Designing a minibinder for a bacterial 4'-phosphopantetheinyl transferase

The target is a bacterial 4'-phosphopantetheinyl transferase domain-containing protein.

Target sequence: MITGIGIDAVEIERFAAWHTYPEKQLLKILSAEEIAYCKENPRLSAQRFAVRFATREAFFKAWNSAAPEQYIPFLTCCRSLTLKHNSNGAPLLHINWHILGFNSPLFFPLITLTHTNTTAIASVVLQGPMP

Starting binder sequence: MKELRFRLIELFNDRTPESTKELKEIVKKAPSLREILVIVEVIYHFDPDSEVYKEALKVKKEFEKKQ

Co-folded model of the target and the binder:
Amino acid sequence: MITGIGIDAVEIERFAAWHTYPEKQLLKILSAEEIAYCKENPRLSAQRFAVRFATREAFFKAWNSAAPEQYIPFLTCCRSLTLKHNSNGAPLLHINWHILGFNSPLFFPLITLTHTNTTAIASVVLQGPMP
Amino acid sequence: MKELRFRLIELFNDRTPESTKELKEIVKKAPSLREILVIVEVIYHFDPDSEVYKEALKVKKEFEKKQ
Repeated sequence: MITGIGIDAVEIERFAAWHTYPEKQLLKILSAEEIAYCKENPRLSAQRFAVRFATREAFFKAWNSAAPEQYIPFLTCCRSLTLKHNSNGAPLLHINWHILGFNSPLFFPLITLTHTNTTAIASVVLQGPMP
Repeated sequence: MKELRFRLIELFNDRTPESTKELKEIVKKAPSLREILVIVEVIYHFDPDSEVYKEALKVKKEFEKKQ
């Protein structure tokens, strides 16, 4: 059962300088694994950062739809997430539920991503509740 | 509130005299309790020991007195 949905678009150019920021600052928003991936290819760095920020915004919207009684600050949501890819290259959203204040998963996340030359877009679906 | 959160994040990452000035103006000119709560939340995550955080808490208290 779909319980929450969110979508967000961000301008890629706003992330052009993110590769220059100290890791300590970036860790307030992204996981260490994500930061390494975003910096791995300088030509794609801004796009990779933008997609991961759009993911956070989309997740936050999906969360506020799925669990309106359970407010969680935006940056806490950000730190709970890691965007990964499965063996087929499809995006996989990992949630650290303990960071969100839960002992076990509440929802199963689905994510899709796209971009143009200028815009990164993420859509997040939260399925649940988990048995 | 997305643009407010994003601008605050940009200002903390930029760390120039100009970005610091803009951050202080955003705190000083917060138009409502709703905006100052978002401002306090973001600054707490980036720099809870900062003077700008202390100022944001003062502005928040001023709005709370108006309730």

Nothing here rests on measurement: every structure and every outcome is a computed prediction.

Q: If you try R5->D and F12->W in the binder, what do you anticipate for binding?

A: A steep predicted decline. Both positions lie in helix 1. R5 forms a salt bridge with target E57 and rests against target F60 and F74, while F12 only grazes target Q25. The candidate cannot be placed reliably on the target, so its contacts are unknown. An aspartate could repel E57, but the bulky tryptophan may share the blame.

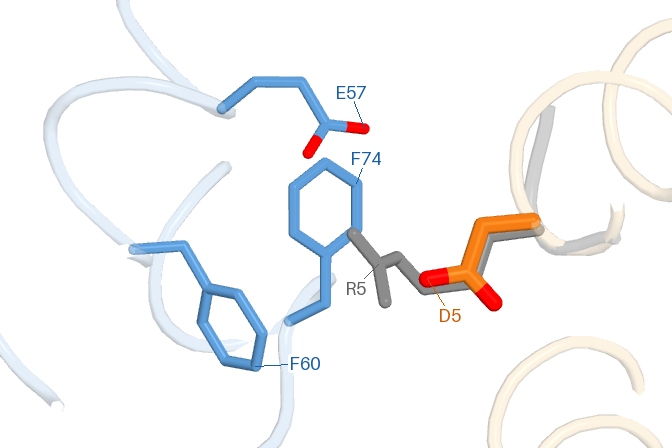
R5->D, overlaid on the earlier design's pose, with the old side chain gray, the new one orange and target E57, F60 and F74 blue. Each close-up shows one of several predicted models, with close polar atoms joined by dashes; some don't hold up in repeat predictions, and the text doesn't count them.

Q: What is the predicted effect of H45->F with F46->D on binding?

A: Negative. In binder helix 3, F45 lies against target L75, T76 and R79 but lacks the histidine's hydrogen bond to T76. D46 forms a salt bridge with target K28, giving up the phenylalanine's packing against K28, I29 and L75. The new charge pair may be poor compensation for those losses, especially as binder R15 now sits near the similarly charged K28.

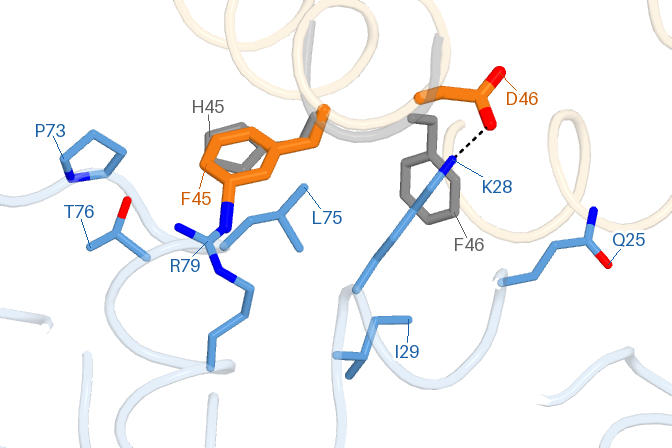
H45->F and F46->D beside target K28, I29, L75, T76 and R79.

Q: Does K2->Y make this a better binder?

A: No, it is predicted to make a worse one. At the start of helix 1, K2 pairs with target D8 and hydrogen-bonds to the backbone of target A9. Tyrosine loses both links and instead lies against target V10, F53 and E57, suggesting that this acidic area prefers a positive charge. Binder H45 also shifts its hydrogen bond from target T76 to R79.

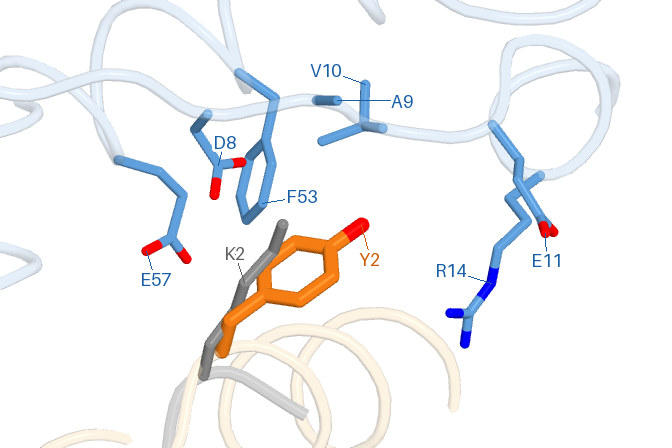
K2->Y among target D8, A9, V10, F53 and E57.

Q: How does the candidate with F6->L and E10->R compare with the running best in affinity?

A: It is a close predicted match, and is not adopted. In helix 1, leucine reaches the same target residues as F6, namely R14, F15 and F53, so an aromatic ring may be unnecessary. R10 loses the glutamate's salt bridge to target R14 and merely brushes target Y21. Contacts elsewhere come and go with little net effect.

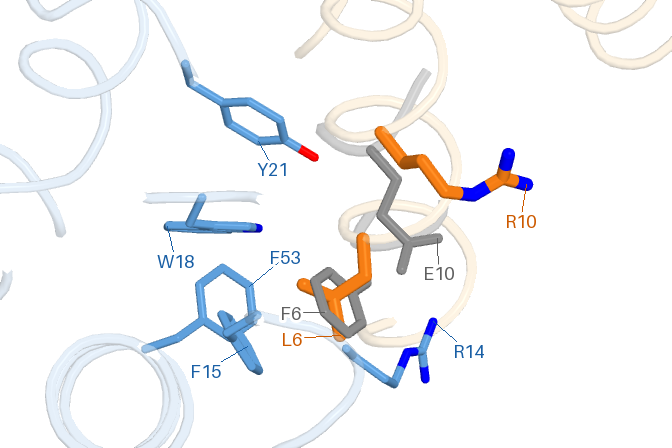
F6->L and E10->R with target R14, F15, W18, Y21 and F53.

Q: Could you check whether the E3->Y version is a better binder than the running best?

A: It is predicted to be a poorer one. E3, in helix 1, forms a salt bridge with target R14, which the tyrosine hardly contacts. With no other mutation present, losing that charge pair is the likely cause.

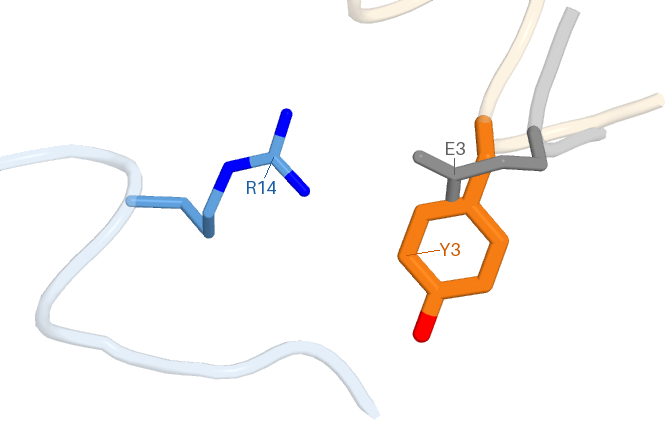
E3->Y next to target R14.

Q: Is binding to the target enhanced by D14->K?

A: Yes, it is enhanced in the prediction, and this candidate replaces the starting design as the running best. At the end of helix 1, the short aspartate scarcely reaches target Y21, whereas lysine lies against it, plausibly because its longer chain suits the aromatic ring. Binder E10 also leaves target R14 to hydrogen-bond with target W18 and Y21, which may contribute.

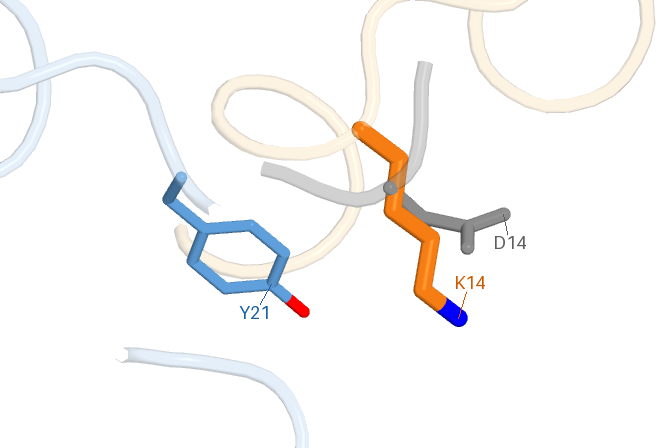
D14->K beside target Y21.

Q: What outcome for binding would you anticipate from R15->N?

A: A predicted improvement, so the mutation is carried forward. This binder loop arginine only skims target Q25, and asparagine makes no lasting contact, so direct contacts do not explain the gain. One possibility is that it helps to remove a positive charge from the neighborhood of target K28.

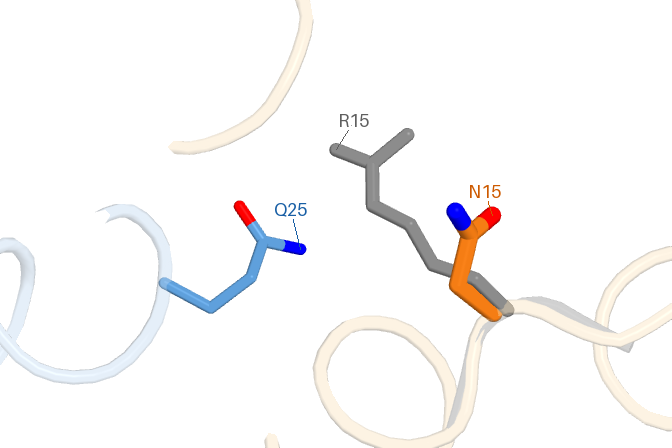
R15->N near target Q25.

Q: What is the computed effect of N13->A plus I39->V on binding?

A: Positive, and both join the running best. In helix 1, alanine rests on target Y21 as asparagine does, while position 39 in helix 3 has no stable target contact in either form. Binder I9 shifts from target W18 toward F74 and L75, and binder K2 loses some contact with target D8 and A9 while nearing the positive K61. A better hydrophobic fit for I9 may outweigh that cost, but neither mutation can be credited separately.

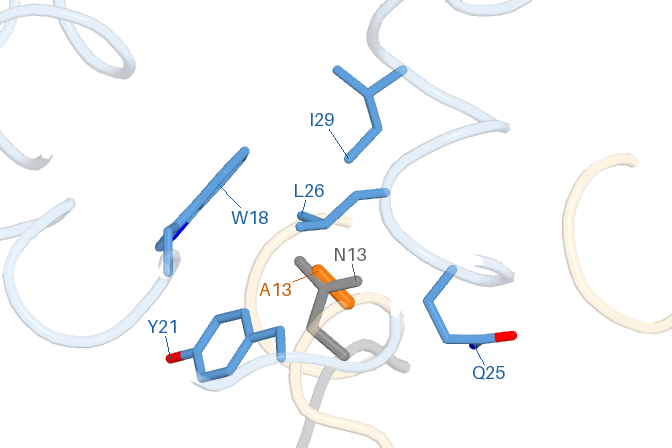
N13->A with target W18, Y21, Q25, L26 and I29.

Q: Do R5->K and E10->Q together make a better binder?

A: No, a worse one by prediction. In helix 1, K5 preserves the salt bridge to target E57 and the contact with target F74, but misses F60. Binder E10, which is paired with target R14 again in the running best, becomes a neutral glutamine that hydrogen-bonds to that residue's backbone. Arginine's broad, flat tip may suit the aromatic patch better than lysine's, though either mutation could be responsible.

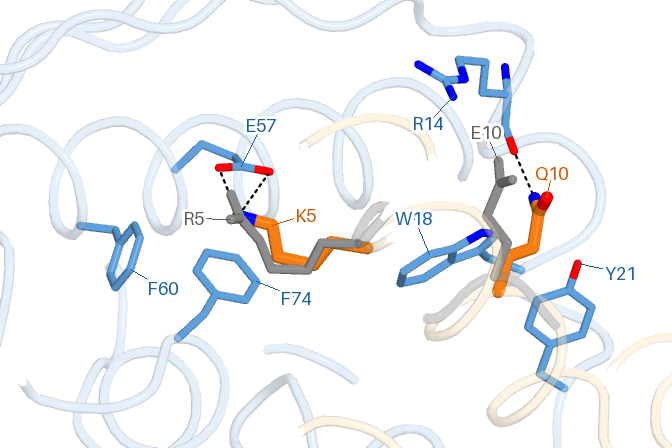
R5->K and E10->Q with target R14, Y21, E57, F60 and F74.

Q: How does the affinity of the candidate with F6->Y and E41->L compare with that of the running best?

A: It is predicted to fall far short. Y6 in helix 1 retains the packing against target R14, F15 and F53 and adds a hydrogen bond to the R14 backbone, though binder E10 loses its salt bridge. L41 in helix 3 gives up the glutamate's hydrogen bond to target Y71 and its packing against Y71 and P73. That is the more visible loss, but a hydroxyl in the largely nonpolar site around binder position 6 could also be costly.

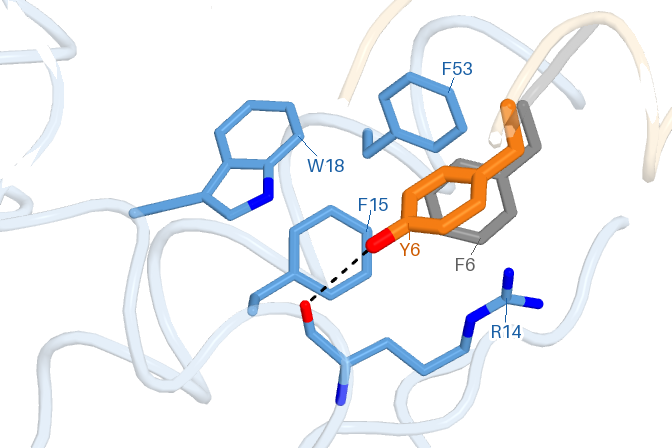
F6->Y among target R14, F15, W18 and F53.

Q: Is the version with R5->N and K14->H a better binder than the running best?

A: No, it is expected to be much poorer. Within helix 1, H14 still leans on target Y21, but the short, neutral N5 loses the arginine's hold on target E57, F60 and F74. The contacts point to position 5, although the two mutations are not tested apart.

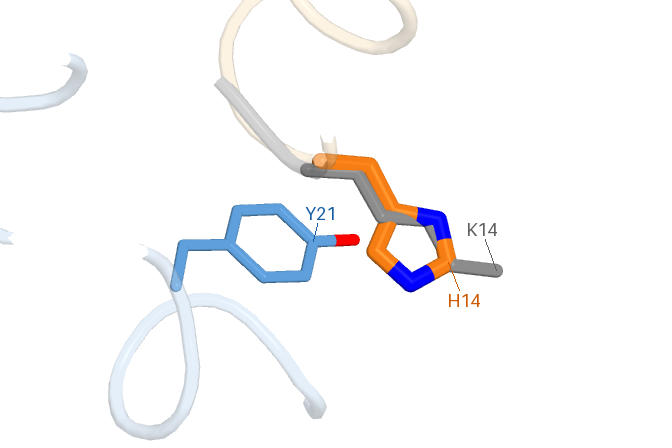
K14->H beside target Y21.

Q: Is binding enhanced by R5->F combined with I9->F?

A: No, predicted binding is greatly diminished. Both helix 1 rings find partners: F5 meets target I29, F53, F74 and L75, where I9 otherwise sits, and F9 meets target W18, Y21, Q25 and I29. However, the salt bridge to target E57 disappears, as do binder E10's salt bridge and binder K14's contact with Y21. The added bulk may force the helix into a less favorable position.

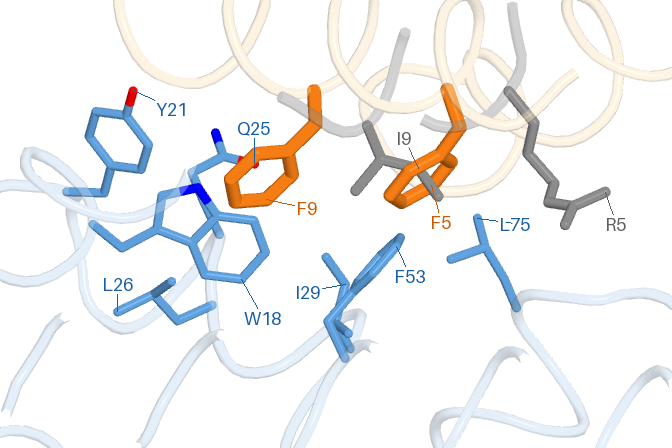
R5->F and I9->F with target W18, Y21, Q25, I29, F53 and L75.

Q: If you try E10->D with K14->E, what do you anticipate for binding?

A: Essentially no predicted change, so the running best stands. In helix 1, D10 exchanges the salt bridge with target R14 for hydrogen bonds to target W18 and Y21. Binder E14 still rests on Y21 despite its reversed charge, which fits the idea that reach matters more than charge there.

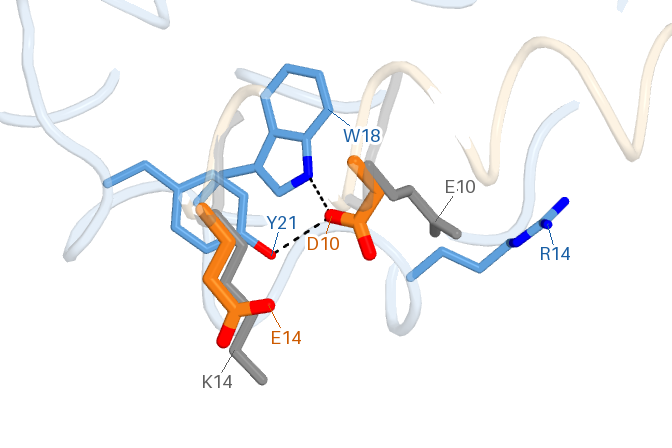
E10->D and K14->E near target R14, W18 and Y21.

Q: Briefly, what is the modelled effect of V42->P and H45->I on binding?

A: Strongly negative. In helix 3, P42 nearly loses the valine's contact with target L75. I45 keeps its own contact with L75 but drops the histidine's packing against target P73 and hydrogen bond to target T76. Proline lacks a backbone hydrogen-bond donor, so it may also distort the helix.

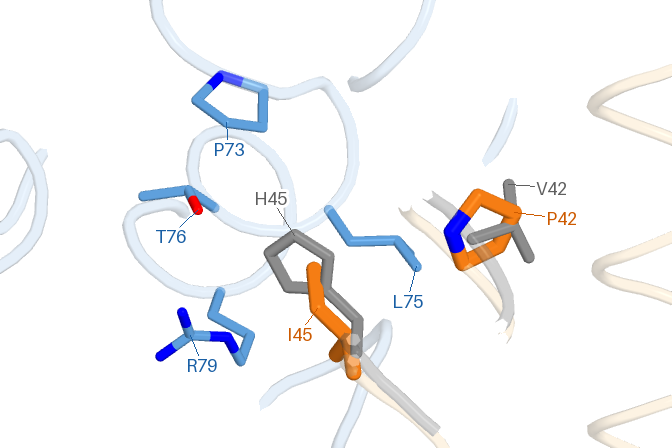
V42->P and H45->I with target P73, L75, T76 and R79.

Q: Does pairing R5->K with A13->V make a better binder?

A: No, the prediction is for a worse one. In helix 1, valine extends the alanine's contact with target Y21 to W18, Q25 and L26, while K5 again keeps target E57 and loses F60. Binder H45 also loses its hydrogen bond to target T76. The recurring decline casts suspicion on lysine, though valine could be crowding its site.

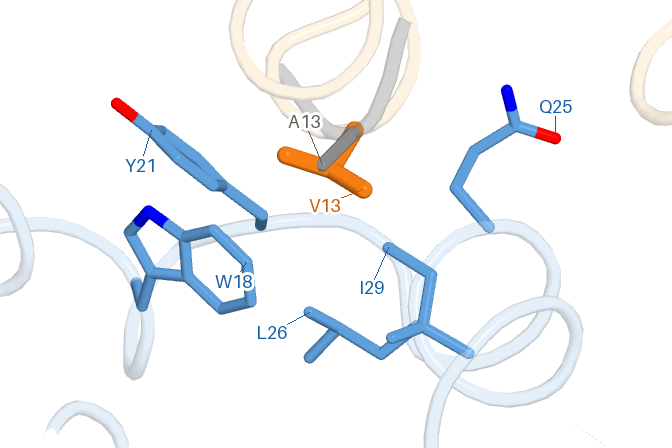
A13->V among target W18, Y21, Q25, L26 and I29.

Q: How does the K24->R candidate compare with the running best in affinity?

A: The two are closely matched in the prediction, and the running best is unchanged. Position 24 is in helix 2, where neither side chain engages the target steadily, and the swap preserves the positive charge.

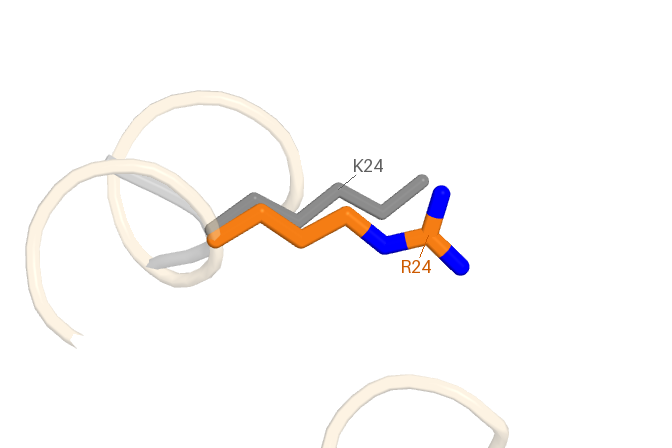
K24->R, with no target residue near enough to be drawn.

Q: Could you check whether the version with F12->L and K24->R binds better than the running best?

A: Yes, it is predicted to be the better binder, and both mutations are kept. Since K24->R alone changes little, F12->L in helix 1 probably supplies the gain. The contacts do not show why: R24 still has no target partner, and L12 makes the same backbone hydrogen bond to target Q25 as F12. Leucine may simply be easier to accommodate in the helix.

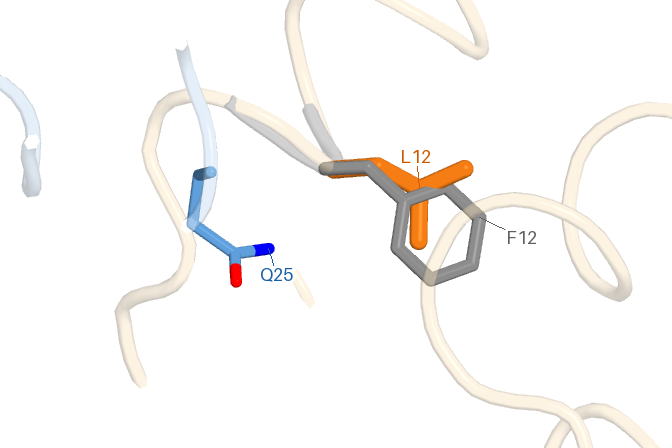
F12->L next to target Q25.

Q: Is binding enhanced by N15->D together with R34->E?

A: No, predicted binding is essentially unaltered, and neither is kept. Binder loop residue N15 now rests against target Q25, and the similarly sized aspartate does the same. Position 34 in helix 3 has no persistent target contact with either charge.

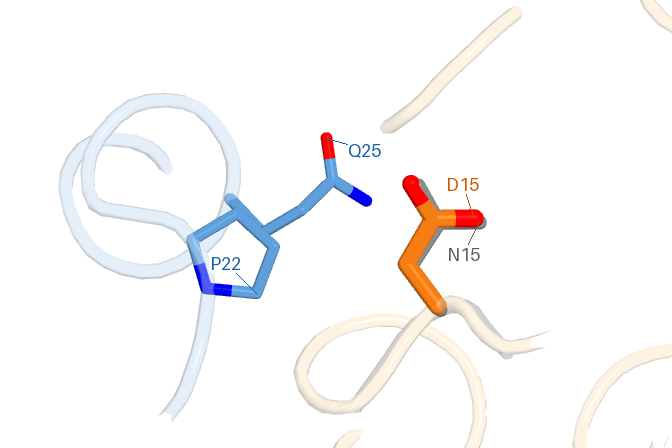
N15->D near target P22 and Q25.

The best design overall carries F12->L, N13->A, D14->K, R15->N, K24->R and I39->V. It is predicted to bind far better than the starting design, and its interface is modelled with confidence.

Final binder sequence: MKELRFRLIELLAKNTPESTKELREIVKKAPSLREILVVVEVIYHFDPDSEVYKEALKVKKEFEKKQ

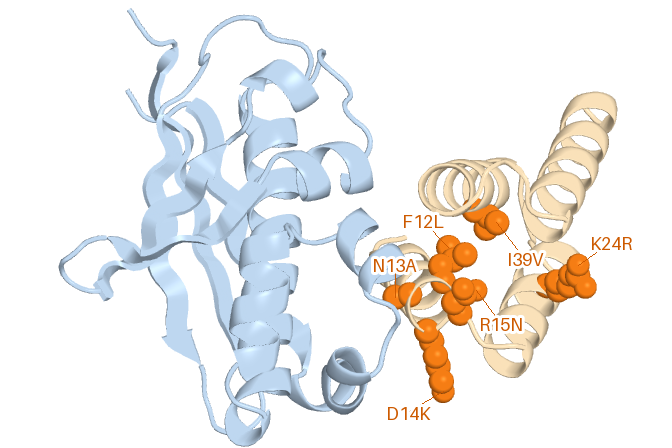
The whole final complex, with the target pale blue, the binder pale orange and the side chains that differ from the start as orange spheres.

The predictions favor a binder whose helix 1 sets complementary charges beside a hydrophobic center. Binder K2 pairs with target D8, binder E3 with target R14, and binder R5 with target E57 while also covering F60 and F74. Every candidate that replaces R5 fares worse, even with lysine, though each carries a second mutation. Binder positions 6 and 9 supply nonpolar packing around target F53, with phenylalanine or apparently leucine at 6 and isoleucine at 9. On helix 3, the favored arrangement keeps E41 and H45 as hydrogen-bond partners for target Y71 and T76, with nonpolar V42 and F46 against target L75.

The room for predicted improvement lies mainly at binder positions 12 to 15: leucine at 12, probably a small residue at 13, a side chain long enough to reach target Y21 at 14, and asparagine or aspartate in place of arginine at 15. Binder positions 10, 24 and 34 appear more tolerant. The predictions argue against trading the salt bridges at binder positions 2, 3 and 5 for aromatic bulk. On the less certain evidence of paired mutations, they also discourage proline within helix 3, a charge at 46, and nonpolar replacements at 41 or 45.